# Changing a minibinder against a DNA methyltransferase

The target was 6-O-methylguanine DNA methyltransferase from Prosthecochloris sp. GSB1.

Target sequence: MSPPPGTFHEKVYDLVRIIPRGKVSTYGIIAERLSLRSAARMVGWALNRADLSSVPAHRVVNRNGELTGKMHFSGKETMRNMLEAEGIAFRPDGTVDLDRHLFLFD

Starting binder: NEAEEEAISIFWPIFQFLLRAKKKLDPKEVEKFINFLDDRVDKAKTPEEIIEVLKEIMKDPRYLELKEKEKNQ

A model of the two together, with the target as the first chain:
């Protein structure tokens, strides 16, 4: 579904669409890019409503590389499987190897 | 969930105002208030608590003073 126009949701989704295949960003980085570091939880909430066919929400993880948004991805396909298909490496504890895959907005 | 969306809906106008104010007023003064807002939101644990913080922010004398200064620019 299309994002509501002119909203916080639309701003979040636009930033997430910039994240290239094979890279991830974090809720905190997105919030900081929107000029408010403490908005990270609201970024997560906005992403829970994303149309997954148009917003690559699977490319957003927490600051430790944990897949805290995986519950949003239905039982058909796991968030991890989507990231692995893009070549994302995971550490043994199940977190994304951020040293290799972190994308920073300029 | 409804509380999360309500929190976002209250937050977004406050955020948009603060961005405008940063351009029109003393950016150091506005940044102090943004840091205050950040600290208060960071301490809140639930969407309902965030809603309460944001409602308090809208009544805060410092916020109201910023709105008055911005209106008079």
């Amino acid at each position: 579904m299309s994002p509501p126009p002119g909203t916080f949701h639309e701003k979040v989704y636009d930033l997430v669409r910039i994240i290239p295949r094979g890279k991830v960003s974090t809720y905190g980085i997105i919030a900081e890019r929107l000029s408010l570091r403490s908005a990270a939880r609201m970024v997560g909430w906005a992403l829970n409503r994303a149309d997954l066919s148009s917003v690559p929400a699977h490319r957003v993880v927490n600051r430790n590389g944990e897949l805290t948004g995986k519950m949003h991805f239905s039982g058909k396909e796991t968030m991890r499987n989507m990231l692995e298909a893009e070549g994302i490496a995971f550490r043994p504890d199940g977190t994304v190897d951020l040293d290799r895959h972190l994308f920073l907005f300029d | 969930n409804e509380a999360e969306e309500e929190a976002i809906s209250i937050f977004w106008p406050i955020f948009q105002f603060l961005l405008r104010a940063k351009k029109k007023l003393d950016p150091k003064e506005v940044e102090k208030f943004i840091n205050f807002l950040d600290d208060r939101v960071d301490k809140a644990k639930t969407p309902e608590e965030i809603i309460e913080v944001l409602k308090e922010i809208m009544k805060d004398p410092r916020y109201l003073e910023l709105k008055e200064k911005e209106k008079n620019q």

All structures and binding outcomes here were computed, not measured.

Step 1. The binder changes were E to R at position 5, I to H at 8 and V to F at 41. E5 had bonded to target H9 and R49, I8 had nestled among target F8, H9, M42 and W45, and V41 had met target S38 and R41. Predicted affinity decreased sharply, and no reliable pose emerged. Reversing a charge beside an arginine and putting a polar ring in a greasy pocket were plausible causes.

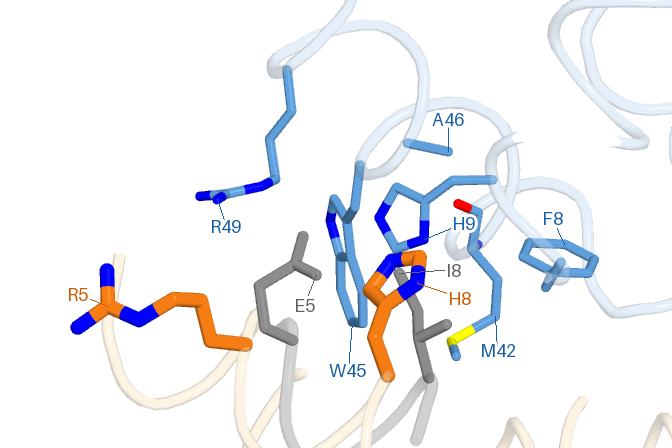
I to H at 8 and E to R at 5 (old side chains gray, new orange), with target F8, H9, W45 and R49 (blue). These views use one predicted model apiece and draw its polar contacts as dashes; some don't hold up in repeat predictions, and the text doesn't count them.

Step 2. The starting binder, still the parent, received N to Q at position 1, W to M at 12 and F to V at 15. N1 had grazed target R49, W12 had touched target G6, T7, F8 and K11, and F15 had covered target L34 to L36. The combination was predicted to be harmless, but was not kept. M12 retained target F8 and V15 target L36, so smaller hydrophobic residues apparently sufficed.

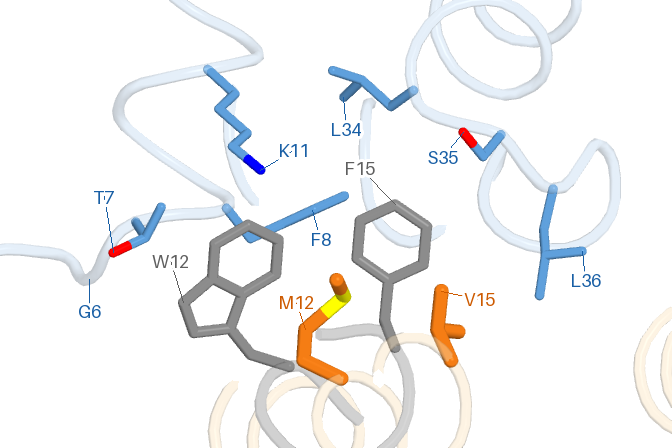
W to M at 12 and F to V at 15, near target F8 and L36.

Step 3. Next came E to D at position 5, the partner of target H9 and R49, and L to T at 19, which had brushed target S35. The result was a poorer predicted binder. D5 kept the salt bridge but lost the hydrogen bond to target H9, probably because aspartate is shorter. Binder W12 also lost its bond to the target G6 backbone.

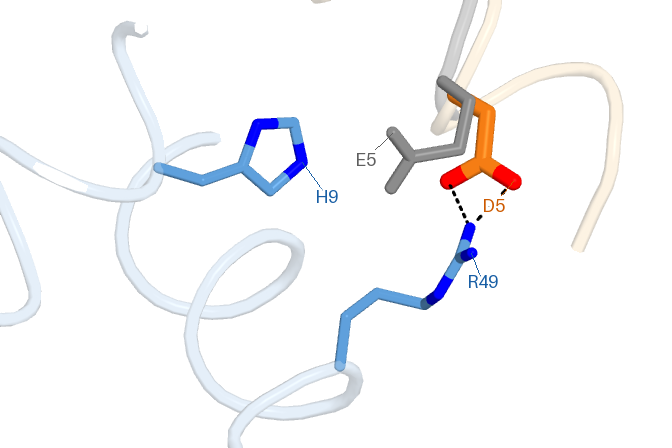
E to D at 5, beside target H9 and R49.

Step 4. This step combined E to Q at position 4, I to F at 8 and F to I at 15. E4 had hydrogen-bonded to target W45, I8 had filled the neighboring pocket, and F15 had reached target L36. Predicted affinity decreased greatly. The binder had no dependable placement, perhaps because a ring overfilled the pocket.

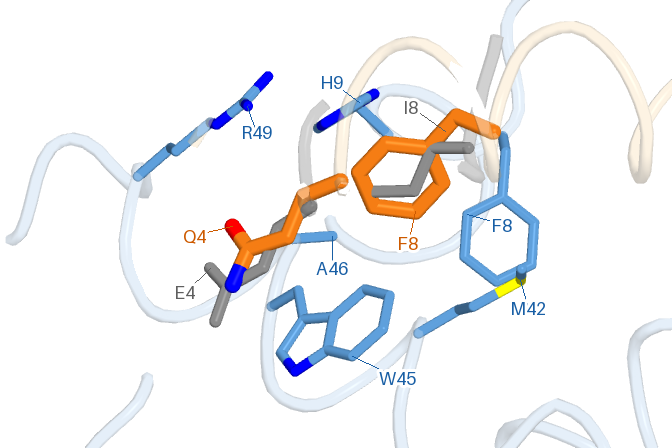
I to F at 8 and E to Q at 4, near target M42 and W45.

Step 5. The changes were E to F at position 4, against target W45, and L to E at 19, at the edge of target S35. They were predicted to be very harmful. F4 still lay against the tryptophan, and E19 hydrogen-bonded to the serine, which binder F15 no longer touched. These contacts did not explain so large a drop.

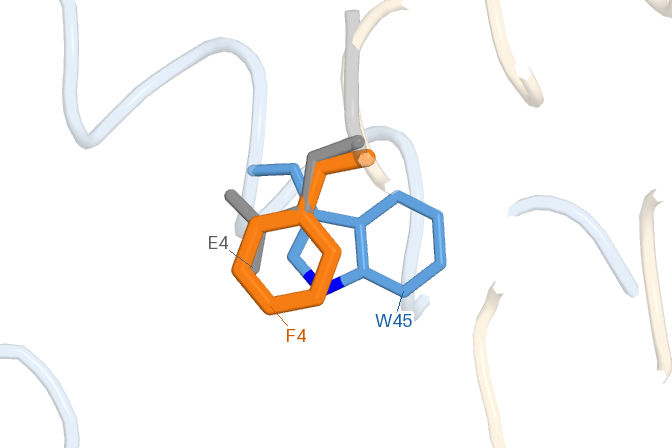
E to F at 4, beside target W45.

Step 6. E to F at position 4 was paired with I to Y at 50. Both old residues had rested on target W45. This made a much poorer predicted binder. F4 added target A46 and Y50 added target M42, but binder I8 lost target M42 and W45, suggesting that the rings crowded it out.

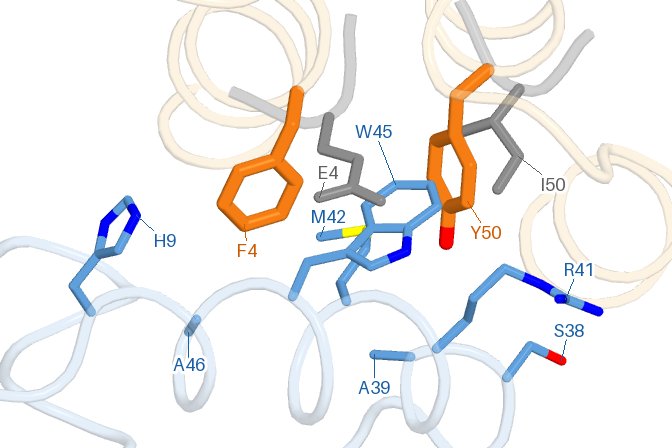
I to Y at 50 and E to F at 4, around target M42, W45 and A46.

Step 7. The parent received E to L at position 5, W to F at 12 and A to I at 44. The old residues had hydrogen-bonded to target H9, G6 and R41, respectively. Predicted affinity decreased steeply, with no trustworthy pose. Leucine's inability to form a salt bridge with target R49 may have contributed.

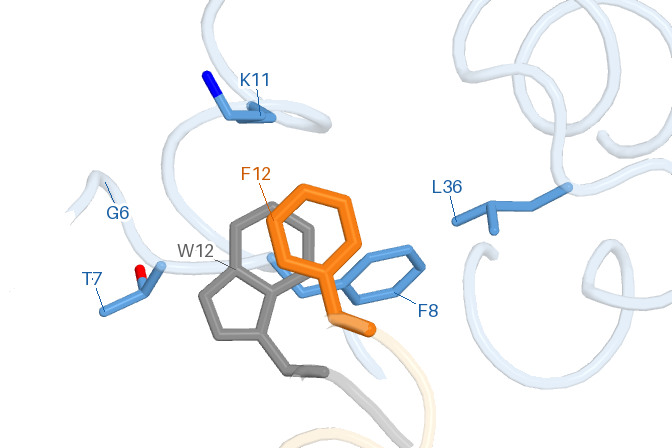
W to F at 12, near target G6, T7, F8 and K11.

Step 8. E to Q at position 4 and P to W at 47 altered two residues flanking target W45. The pair was predicted to be strongly harmful. The binder's placement was uncertain, though a bulky tryptophan may not have fitted where compact proline had.

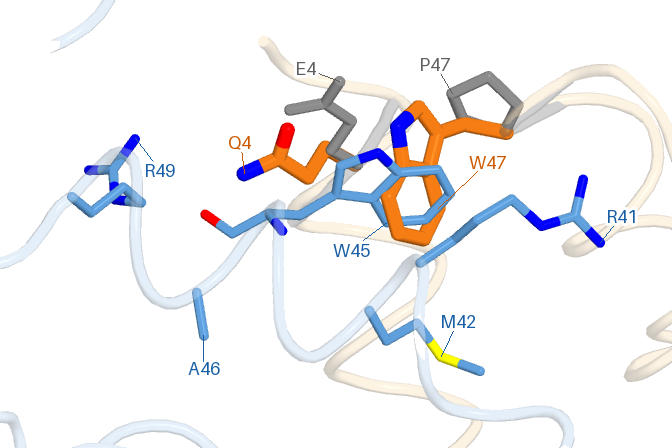
P to W at 47 and E to Q at 4, overlaid on the parent's pose near target W45.

Step 9. E to I at position 4 accompanied I to N at 8. Both old residues had touched target W45, and I8 also target F8, H9 and M42. The variant was a far poorer predicted binder and lacked a convincing pose. Polar asparagine was probably ill suited to that largely hydrophobic pocket.

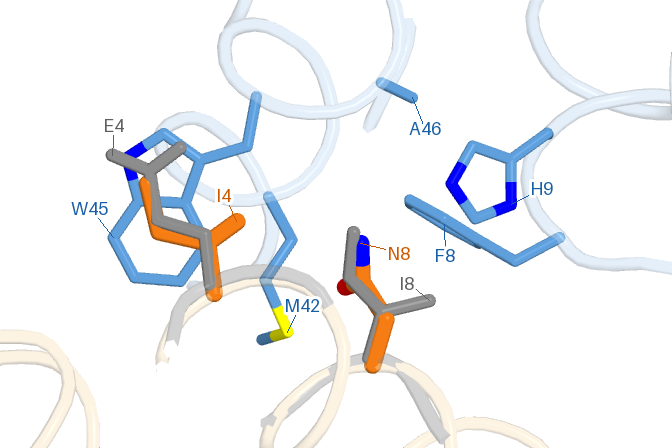
I to N at 8 and E to I at 4, overlaid on the parent's pose near target F8, M42 and W45.

Step 10. The changes were W to V at position 12, which had lain across target T7, F8 and K11, and P to W at 47, against target W45. Predicted affinity decreased heavily, and no clear pose resulted. Either lost coverage at 12 or added bulk at 47 could have been responsible.

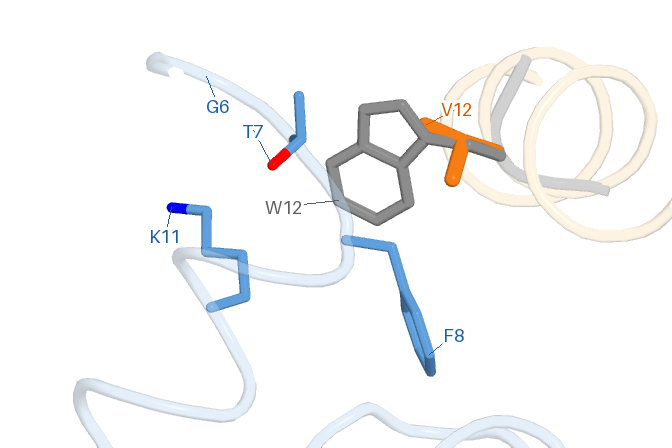
W to V at 12, overlaid on the parent's pose near target G6, T7, F8 and K11.

Step 11. E to Q at position 4, which had bonded to target W45, came with I to K at 34, which had no lasting target contact. The pair was predicted to be helpful, and this design became the parent. Q4 stayed against the tryptophan without the hydrogen bond, while K34 bonded to the target S35 backbone. Binder D42 also gained target S38, and binder I50 gained target M42. The broader interface may explain the gain, though neither change was tested alone.

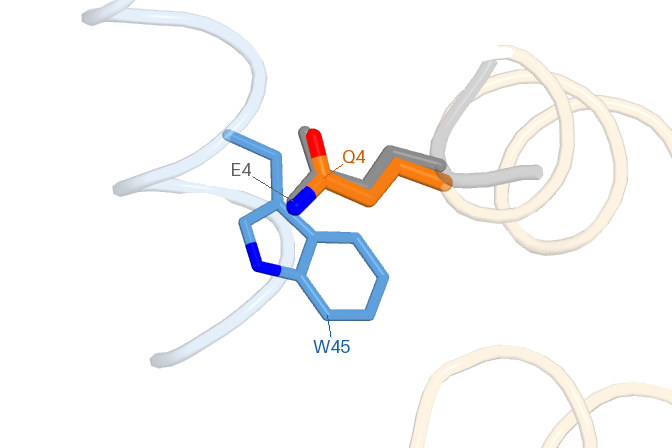
E to Q at 4, beside target W45.

Step 12. The new parent received F to I at positions 11 and 15, and L to E at 19. F11 had touched target L36, A39 and M42, F15 target S35 and L36, and L19 nothing consistently. Predicted affinity increased, and all three changes were carried forward. I11 held target L36 and M42, I15 spanned target F8 and L36, and E19 only skimmed the surface. Binder L18, K22 and K34 gained contacts with target L36, S35 and E32, respectively, perhaps because smaller side chains let the helices settle closer.

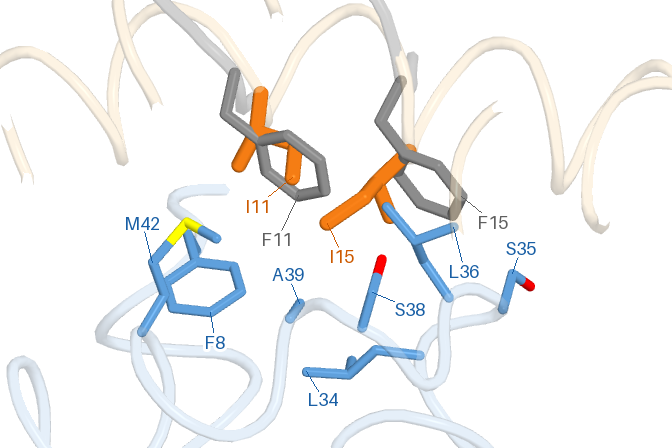
F to I at 11 and 15, among target F8, L36 and M42.

Step 13. Next were E to K at position 5, I to V at 8 and K to L at 22. E5 had paired with target H9 and R49, I8 had occupied its pocket, and K22 had bonded to target S35. This was a poorer predicted binder. K5 and L22 lost those polar bonds, and V8 fell short of target W45. Any of these losses could have mattered.

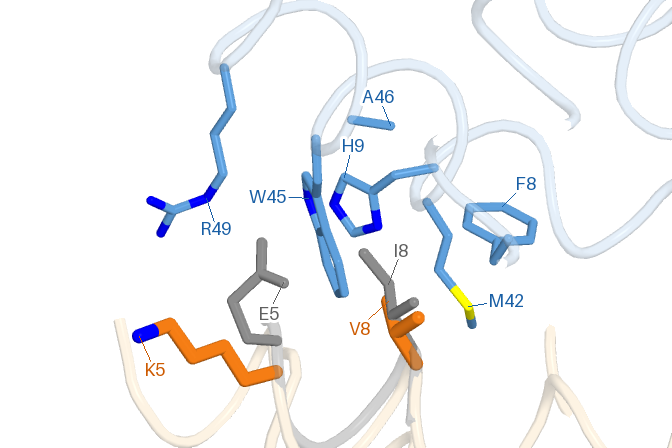
I to V at 8 and E to K at 5, near target H9, W45 and R49.

Step 14. E to D at position 5 joined K to R at 22 and L to K at 37. The old residues had contacted target H9 and R49, S35, and L36, respectively. The set was predicted to be very harmful. R22 and K37 added hydrogen bonds, but D5 lost target H9, and binder D38 lost its salt bridge to target R37. The new bonds apparently could not compensate.

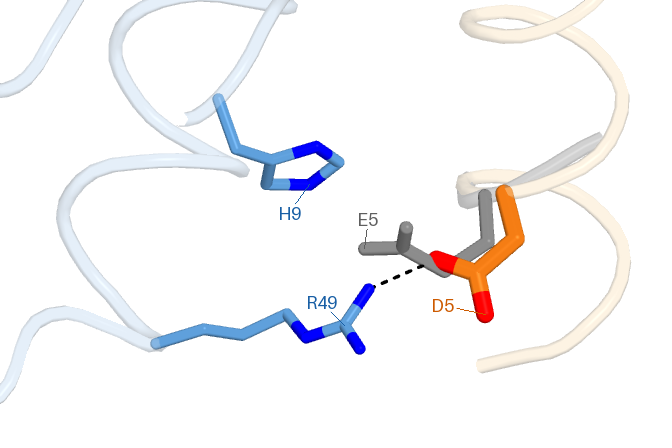
E to D at 5, with target H9 and R49.

Step 15. The changes were E to K at position 5, D to A at 38 and A to K at 44. The acids had formed salt bridges with target R49 and R37, and A44's backbone had bonded to target R41. Predicted affinity decreased sharply. The backbone bond survived, but K5 faced the like-charged target R49 and A38 merely grazed target S38. Losing both charge pairs was the likely cause.

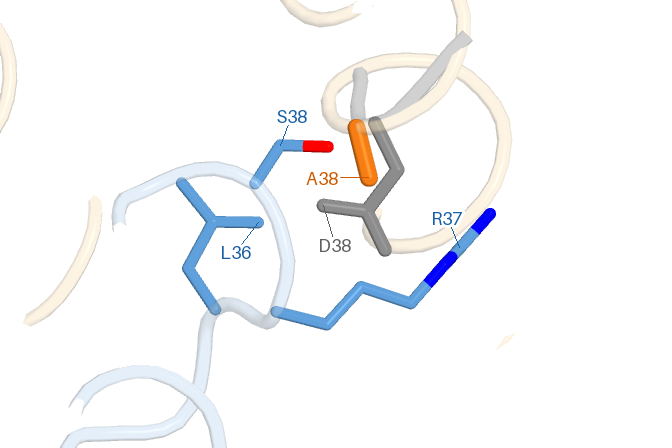
D to A at 38, beside target L36, R37 and S38.

Step 16. I to V at position 8 came with E to Y at 19 and A to P at 44. I8 had filled its pocket, E19 had brushed target L34 and S35, and A44 had bonded to target R41. Together they were predicted to be harmful. P44 kept the backbone bond and Y19 made little contact. V8 again missed target W45 and binder E5 lost its bond to target H9, suggesting a looser fit.

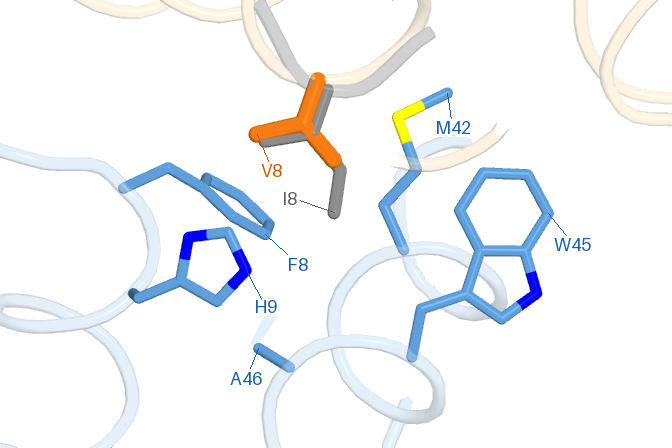
I to V at 8, among target F8, H9, M42 and W45.

The best design came from step 12 and included the changes from step 11. It was a far better predicted binder than the start, with a confidently modelled interface.

Final binder: NEAQEEAISIIWPIIQFLERAKKKLDPKEVEKFKNFLDDRVDKAKTPEEIIEVLKEIMKDPRYLELKEKEKNQ

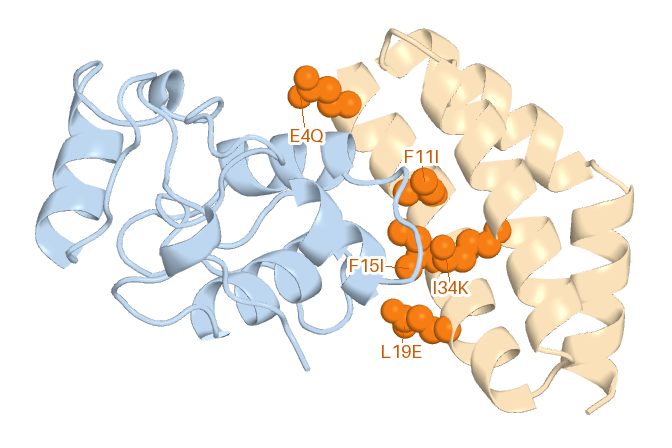
The final complex, with the target pale blue, the binder pale orange and changed side chains as orange spheres.

The predictions favored a closely fitted hydrophobic center: isoleucine at binder position 8, isoleucines at 11 and 15 around target L36, and P47 and I50 against target W45. Binder W12 covered target F8, though methionine was tolerated in one combination. Around this center they favored acids facing the target's arginines, with E5 at target R49 and D38 at target R37, plus K34 and K22 reaching target E32 and S35. Glutamine at 4 was compatible with this arrangement.

The changes to avoid, according to the predictions, were replacing binder E5 or I8, disrupting D38's salt bridge, and placing large rings at 4, 47 or 50. Since every step combined changes, these preferences remain inferences.